A binder for the bacterial chemotaxis protein CheW faces a mixed surface, where nonpolar side chains on strands and loops lie beside acidic and basic ones. Covering such a site displaces water from both kinds of group, and the new contacts must repay the cost.

The target sequence is: MASSSRDREGKYLTFELDGEEYGLEILKVKEIIGIMNITSVPQTPDYVKGVINLRGKVIPVIDLRLKFAMEPLEYSDRTCIIIVDITGASGKKVMVGIVVDSVSEVLNIKGDEIEDTPNFGTRLSTEYIMGMAKVKGGVKILLDIDQVLNAEEFNILDKAA

The starting design, a 63-residue minibinder that meets the target with two helices, is: SSYMTYKEMKEYARKILRELERELREEGGNMSEEERETIEALAIITLFIILMLIQLIAEEKQQ

The two are predicted to dock like this:
């Protein structure tokens, strides 16, 4: 298990995408709301769904299923938007809504329950994955939300805000 | 063609993962620590394979 300058042990919000469970650090979460009307923004990738108006604040919204090239799913009453702070490489922050299939719970995940991703020397990127958690009879993918978007994608969302 | 697509491979890996997870939940009290650790290791590897397939599918869509 790698120990970084960032302690991975802590509280995670878990959620579902395409039948798999994911988690992200609760400290990055500002708010969880049900799906609402999203105003599309032209000339953005399909996973950039647009913006929402949340109490007068314009927040860009991405759909993680589409970002990860998963099958599209019609939104339902279980569909949620997780409002998170994302810090770009420059240190600039943008508040972003993340559409997920459903939200599960907040879990305390111990450091010894988190495994690093295997390193097979592939070109495939895993920097957006903080680790893989083994908790309560299941395994979950822990996302590093600051690494999910590359610099170009971050700039698209920053401009939309 | 008999080749599986990345999406089909992901679906197969997901079935394997669900079987491993079911074993952890349903057989936990009857399982030695060594058996549990082995099943957990297999589940982690299977989940990693699913992650790799998700990324490969995304790369295909960009080509």
């Amino acid at each position: 298990m790698a120990s970084s300058s960032r302690d991975r042990e802590g509280k995670y919000l878990t959620f579902e995408l395409d039948g798999e469970e994911y988690g992200l650090e609760i400290l990055k979460v500002k708010e969880i709301i049900g799906i609402m009307n999203i105003t599309s923004v032209p000339q953005t990738p399909d996973y950039v769904k647009g913006v929402i108006n949340l109490r007068g604040k314009v927040i860009p919204v991405i759909d993680l299923r589409l970002k990860f090239a998963m099958e599209p799913l019609e939104y339902s009453d279980r569909t949620c938007i997780i409002i998170v702070d994302i810090t770009g490489a420059s240190g600039k922050k943008v508040m972003v809504g993340i559409v997920v299939d459903s939200v599960s719970e907040v879990l305390n995940i111990k450091g010894d329950e988190i495994e690093d991703t295997p390193n097979f020397g592939t070109r495939l990127s895993t920097e957006y994955i903080m680790g893989m958690a083994k908790v309560k009879g299941g395994v979950k993918i822990l996302l590093d939300i600051d690494q999910v978007l590359n610099a170009e994608e971050f700039n698209i969302l920053d401009k939309a805000a | 063609s008999s080749y599986m697509t990345y999406k089909e491979m992901k679906e197969y890996a997901r079935k394997i993962l669900r079987e491993l997870e079911r074993e952890l939940r349903e057989e936990g009290g009857n399982m030695s620590e060594e058996e549990r650790e082995t099943i957990e290791a297999l589940a982690i590897i299977t989940l990693f394979i699913i992650l790799m397939l998700i990324q490969l599918i995304a790369e295909e869509k960009q080509q």

All structures and effects on binding here are computed, not measured, and reflect how a structure prediction model judges each interface.

Round 1 makes I54→N in the second helix, and the variant is predicted to bind better. I54 rests against target M70, whereas asparagine only brushes target D18, A69 and M70, and binder A58 now meets target A69. A polar side chain may suit this partly charged margin, though the contacts give no clear explanation. The mutation is kept.

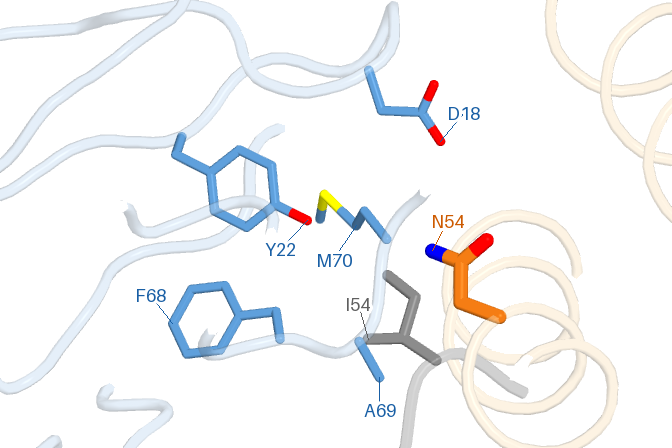
I54→N near target D18, A69 and M70, with the old side chain gray, the new one orange and target residues blue. These views use one predicted model apiece and draw its polar contacts as dashes; the discussion ignores those that don't recur across predictions.

In round 2, predicted binding under K7→N/E40→M is impaired. The binder gives up a salt bridge on each helix, from K7 to target E71 and from E40 to target K134, although methionine still lies against that lysine. Lost charge pairing is a plausible cause, but neither mutation is isolated, and both are dropped.

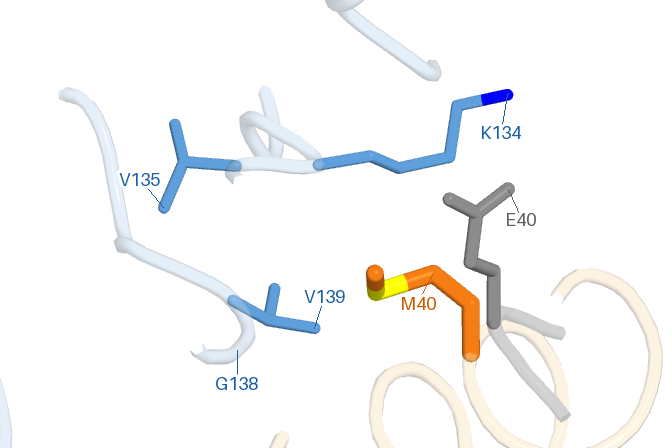
E40→M beside target K134, V135, G138 and V139.

Following A41→M in round 3, the modelled complex is about equally stable. Neither side chain makes a lasting target contact from this second-helix position, so the added bulk probably has nothing to bury. A41 stays.

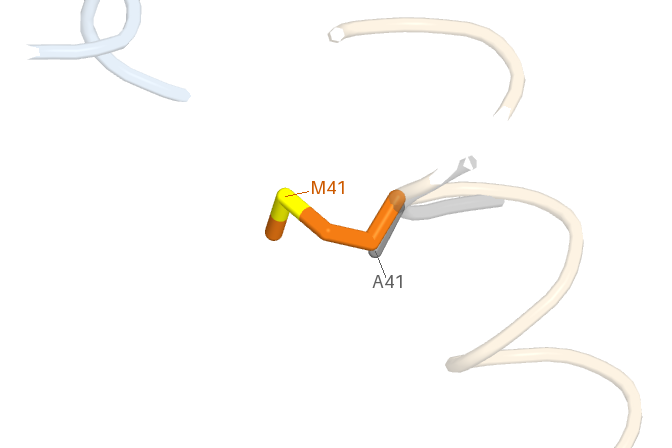
A41→M, with no target residue near enough to be drawn.

The K10→E variant of round 4 is likely to bind far less avidly than the running best. K10, on the first helix, forms a salt bridge with target D18; with glutamate there, the binder can no longer be placed reliably. Setting one carboxylate opposite another presumably turns attraction into repulsion. K10 is retained.

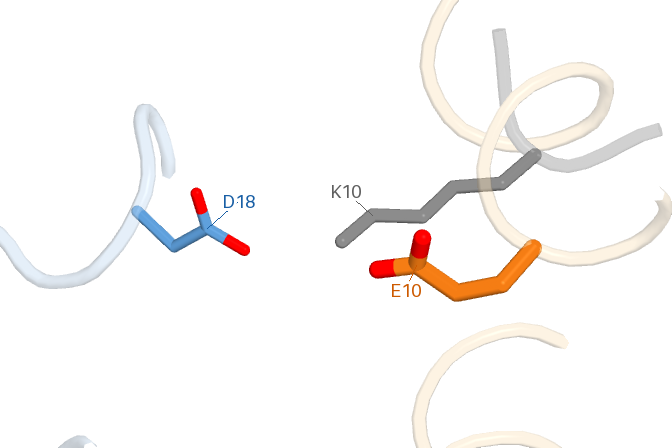
K10→E beside target D18.

Round 5 makes L51→F, and the variant is predicted to bind better. Leucine contacts target I141, while phenylalanine also reaches target Y22, F68, Y128 and I129. The larger ring appears to fill a hydrophobic, partly aromatic pocket that leucine leaves underoccupied. F51 joins the running best.

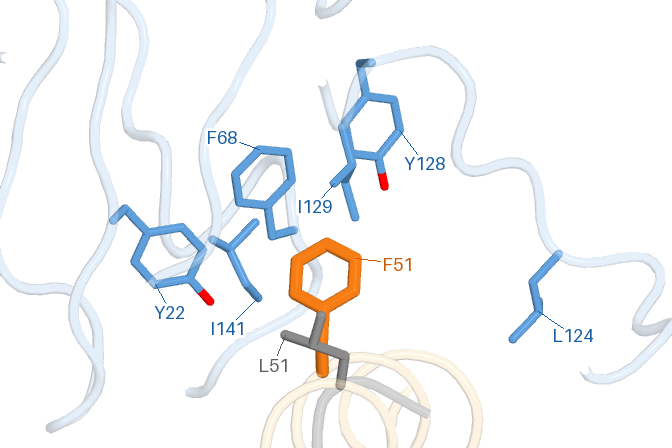
L51→F among target Y22, F68, Y128, I129 and I141.

In round 6, computed binding under I45→E/E59→R is weakened. Binder I45 only grazes target P118 and F120, but glutamate presses against the F120 ring, where shielding a charge from water may be costly. Arginine at binder position 59 loses a faint contact with target L124. Either could be responsible, and neither is kept.

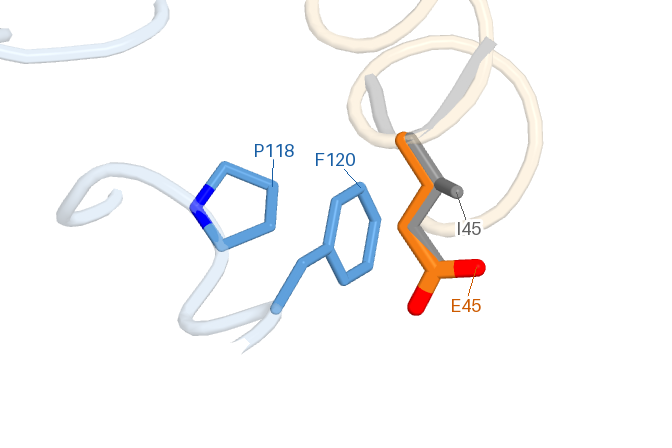
I45→E beside target P118 and F120.

Following E40→Y/Q55→L in round 7, the modelled complex is more stable. Tyrosine lies against target K134 and V139 and hydrogen-bonds to the backbone of target V135. The salt bridge to K134 passes from binder E40 to binder E37, so the ring seems to add contact without leaving that charge unpaired. Binder Q55 rested on target L124, whereas leucine lightly touches target F68, A69, L124 and Y128. The mutations share the credit and are carried forward.

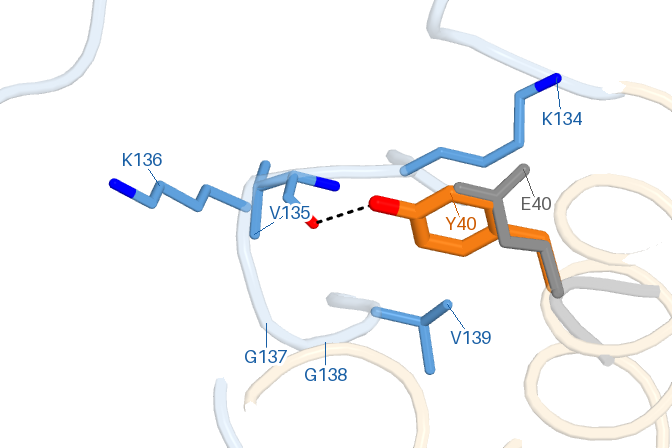
E40→Y beside the target segment from K134 to V139.

The F48→S variant of round 8 is expected to bind less avidly than the running best. Phenylalanine spans target T117, P118, F120, T126, I129 and M132, while serine reaches only P118 and F120. A small polar side chain probably leaves too much of this largely nonpolar patch uncovered. The mutation is discarded.

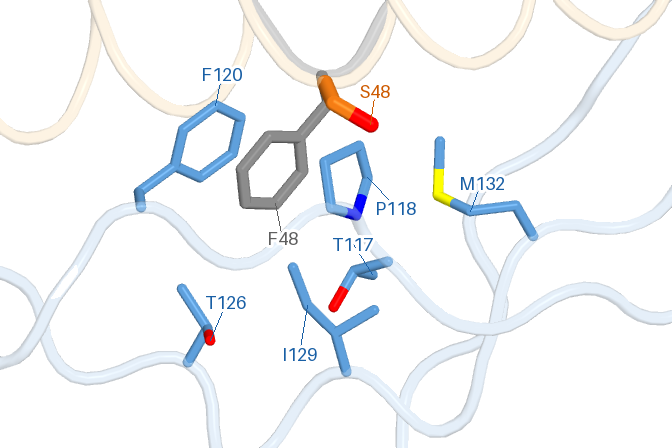
F48→S among target T117, P118, F120, T126, I129 and M132.

Round 9 makes L47→M/E59→S, and the variant is predicted to bind worse. Methionine keeps leucine's target partners, including M132, V139 and I141, but binder F48 loses touch with M132. Serine removes the salt bridge that binder E59 now makes with target R123. Disturbed packing and lost attraction may both contribute, and the pair is dropped.

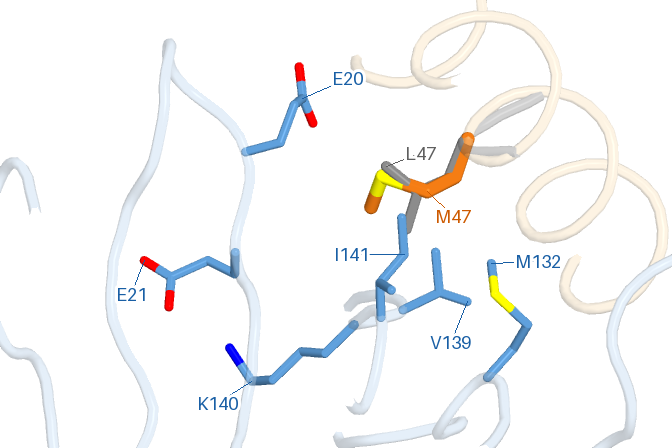
L47→M against target E20, M132, V139, K140 and I141.

In round 10, predicted binding under R14→Y/Y40→W/F48→Y/I50→K is roughly preserved. Binder position 14 loses its salt bridges to target D18 and E20, and tryptophan lacks the hydrogen bond from Y40 to target V135. In exchange, binder Y48 hydrogen-bonds to target T126, and binder K50 pairs with target E20. Gains and losses may cancel, and the running best is unchanged.

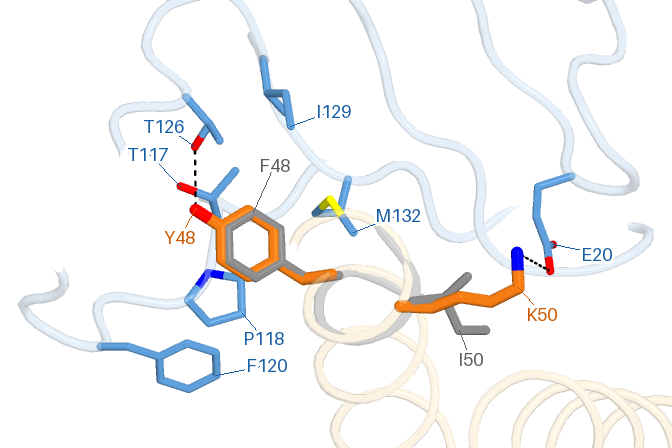
F48→Y/I50→K with target E20, F120, T126 and M132.

Following K10→R/I50→M/F51→V/L55→R in round 11, the modelled complex is less stable. Binder R10 fails to keep the salt bridge to target D18, and valine scarcely reaches target Y128 and I141 in the pocket that phenylalanine filled. Binder M50 still meets target E20, while binder R55 settles against target L124. The lost bridge and emptier pocket are plausible causes, and the set is rejected.

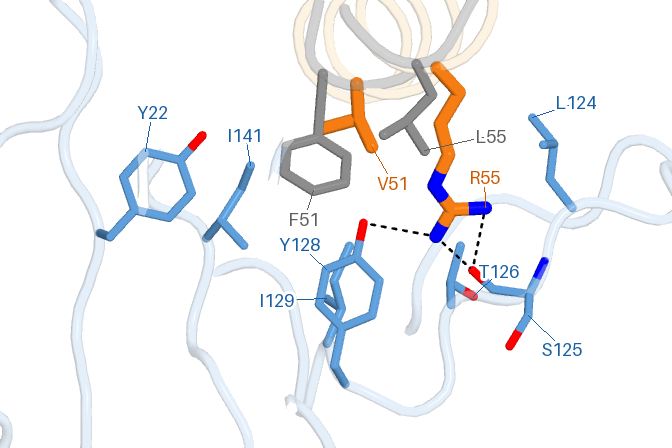
F51→V/L55→R near target Y22, L124, Y128 and I141.

The Y40→K variant of round 12 is likely to bind far less avidly than the running best. Lysine still touches target K134 but loses the contact with target V139 and the hydrogen bond to target V135. It also brings a positive charge beside K134, which probably compounds the loss of the ring. Y40 stays.

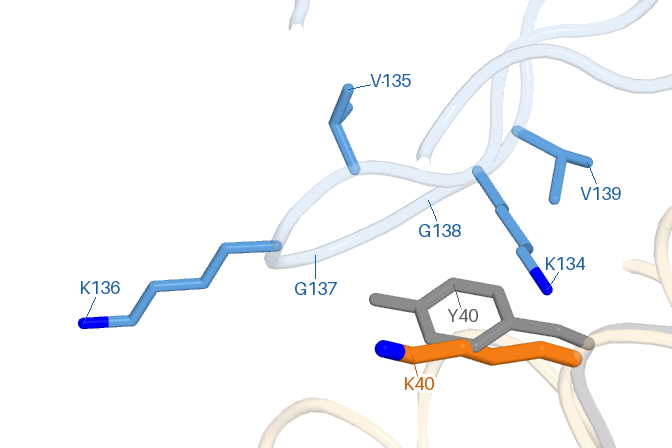
Y40→K beside target K134, V135 and V139.

Round 13 makes E37→Q/I45→K/F51→L/M52→A, and the variant is predicted to bind far worse. Glutamine reduces the salt bridge with target K134 to a hydrogen bond, and lysine finds no steady partner. Leucine gives up the pocket's aromatic residues, touching only target L124 and I141, while alanine meets target F120 in place of L124. Round 5 suggests that losing F51 accounts for part of the decline. None is kept.

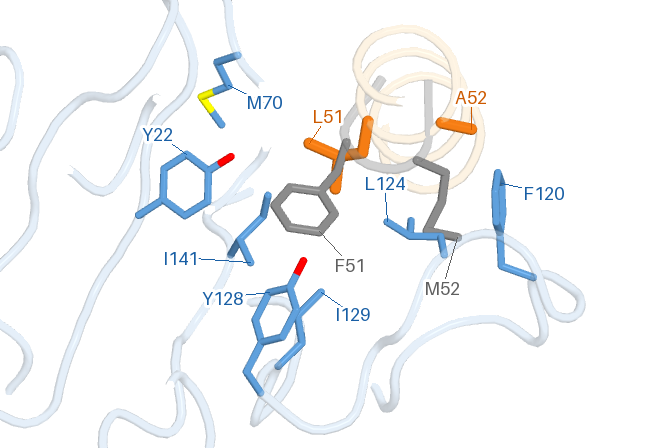
F51→L/M52→A among target Y22, F120, L124, Y128 and I141.

In round 14, computed binding under L17→P/E21→Y is impaired. Tyrosine preserves the contacts of binder E21 with target G138 and the V139 backbone, but proline loses leucine's light touch on target E20 and V139. Binder R14 and R18 also lose their salt bridges to target E20. Proline, lacking a backbone amide hydrogen, may distort the first helix. Both mutations are dropped.

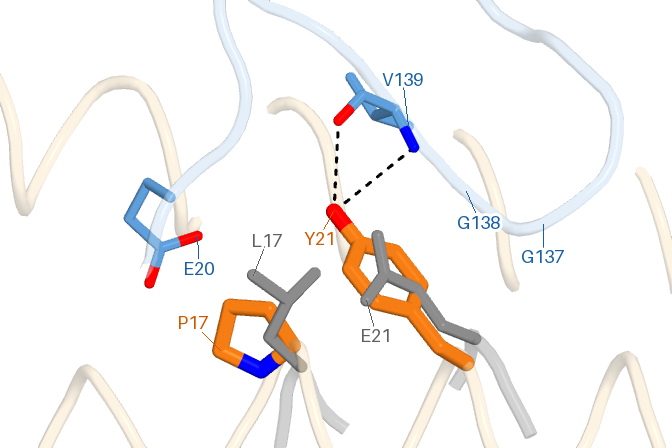
L17→P/E21→Y near target E20, G137, G138 and V139.

Following G29→D/I45→N/F48→Y/A58→G in round 15, the modelled complex is more stable. Tyrosine keeps phenylalanine's contacts and adds a hydrogen bond to target T126, while asparagine sits more firmly against target F120 than isoleucine did. Aspartate comes just within reach of target K136, and glycine, like alanine, skims target A69. The new hydrogen bond may help, but it also appears in round 10 without a net gain. The whole set is carried forward.

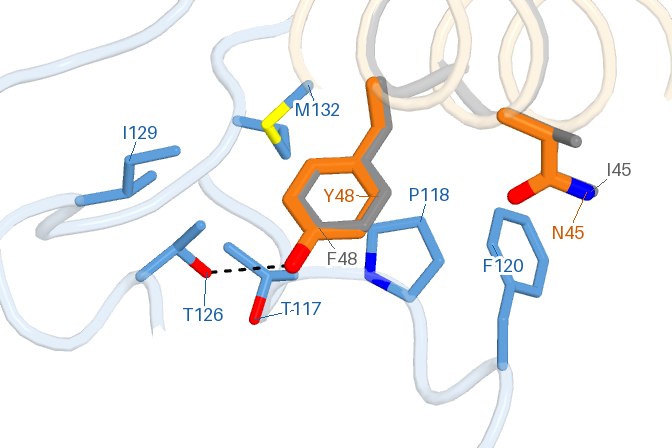
I45→N/F48→Y with target P118, F120, T126 and M132.

The L47→K variant of round 16 is expected to bind less avidly than the running best. Lysine gains a salt bridge to target E20 and a hydrogen bond to the backbone of target V139. However, binder Y40 and A43 lose contact with V139, and binder Y48 with target M132. The polar gains apparently cannot repay placing a charge amid nonpolar packing. L47 is retained.

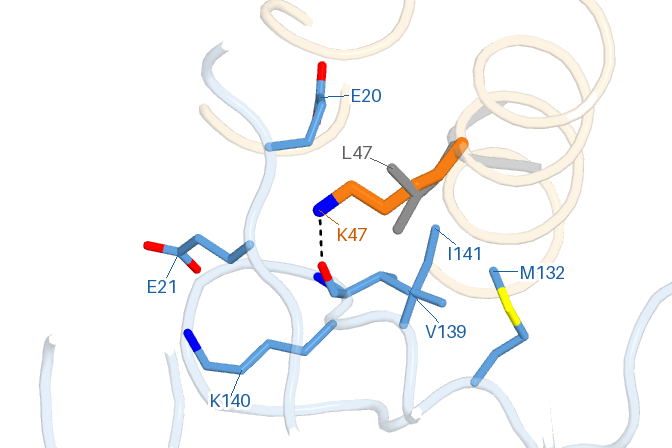
L47→K against target E20, M132, V139 and I141.

The best design overall emerges from round 15 and is predicted to bind far better than the start, with a confidently modelled interface. It carries G29→D/E40→Y/I45→N/F48→Y/L51→F/I54→N/Q55→L/A58→G.

Its sequence is: SSYMTYKEMKEYARKILRELERELREEGDNMSEEERETIYALAINTLYIIFMLNLLIGEEKQQ

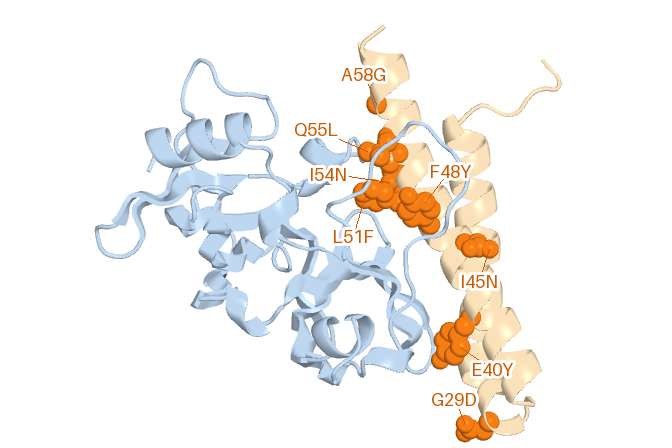
The final complex, with the target pale blue, the binder pale orange and side chains that differ from the start as orange spheres.

Against CheW, the predictions favor a binder whose second helix supplies a hydrophobic center. This means leucine at 47 over target M132, V139 and I141, an aromatic ring at 48 across the patch around target F120, and phenylalanine at 51 in the pocket lined by target Y22, F68 and Y128. At the margins, they favor tyrosine at binder position 40, beside target K134 and V139, and asparagine over isoleucine at 54.

Around this center, the favored design matches charges: binder K10, R14 and R18 face the acidic patch of target D18 and E20, while binder K7, E37 and E59 pair with target E71, K134 and R123, respectively. Of these, only K10 is tested alone. The predictions argue against an acid at binder position 10, lysine at 40 or 47, and smaller side chains at 48 or 51, and, less certainly, against proline within the first helix.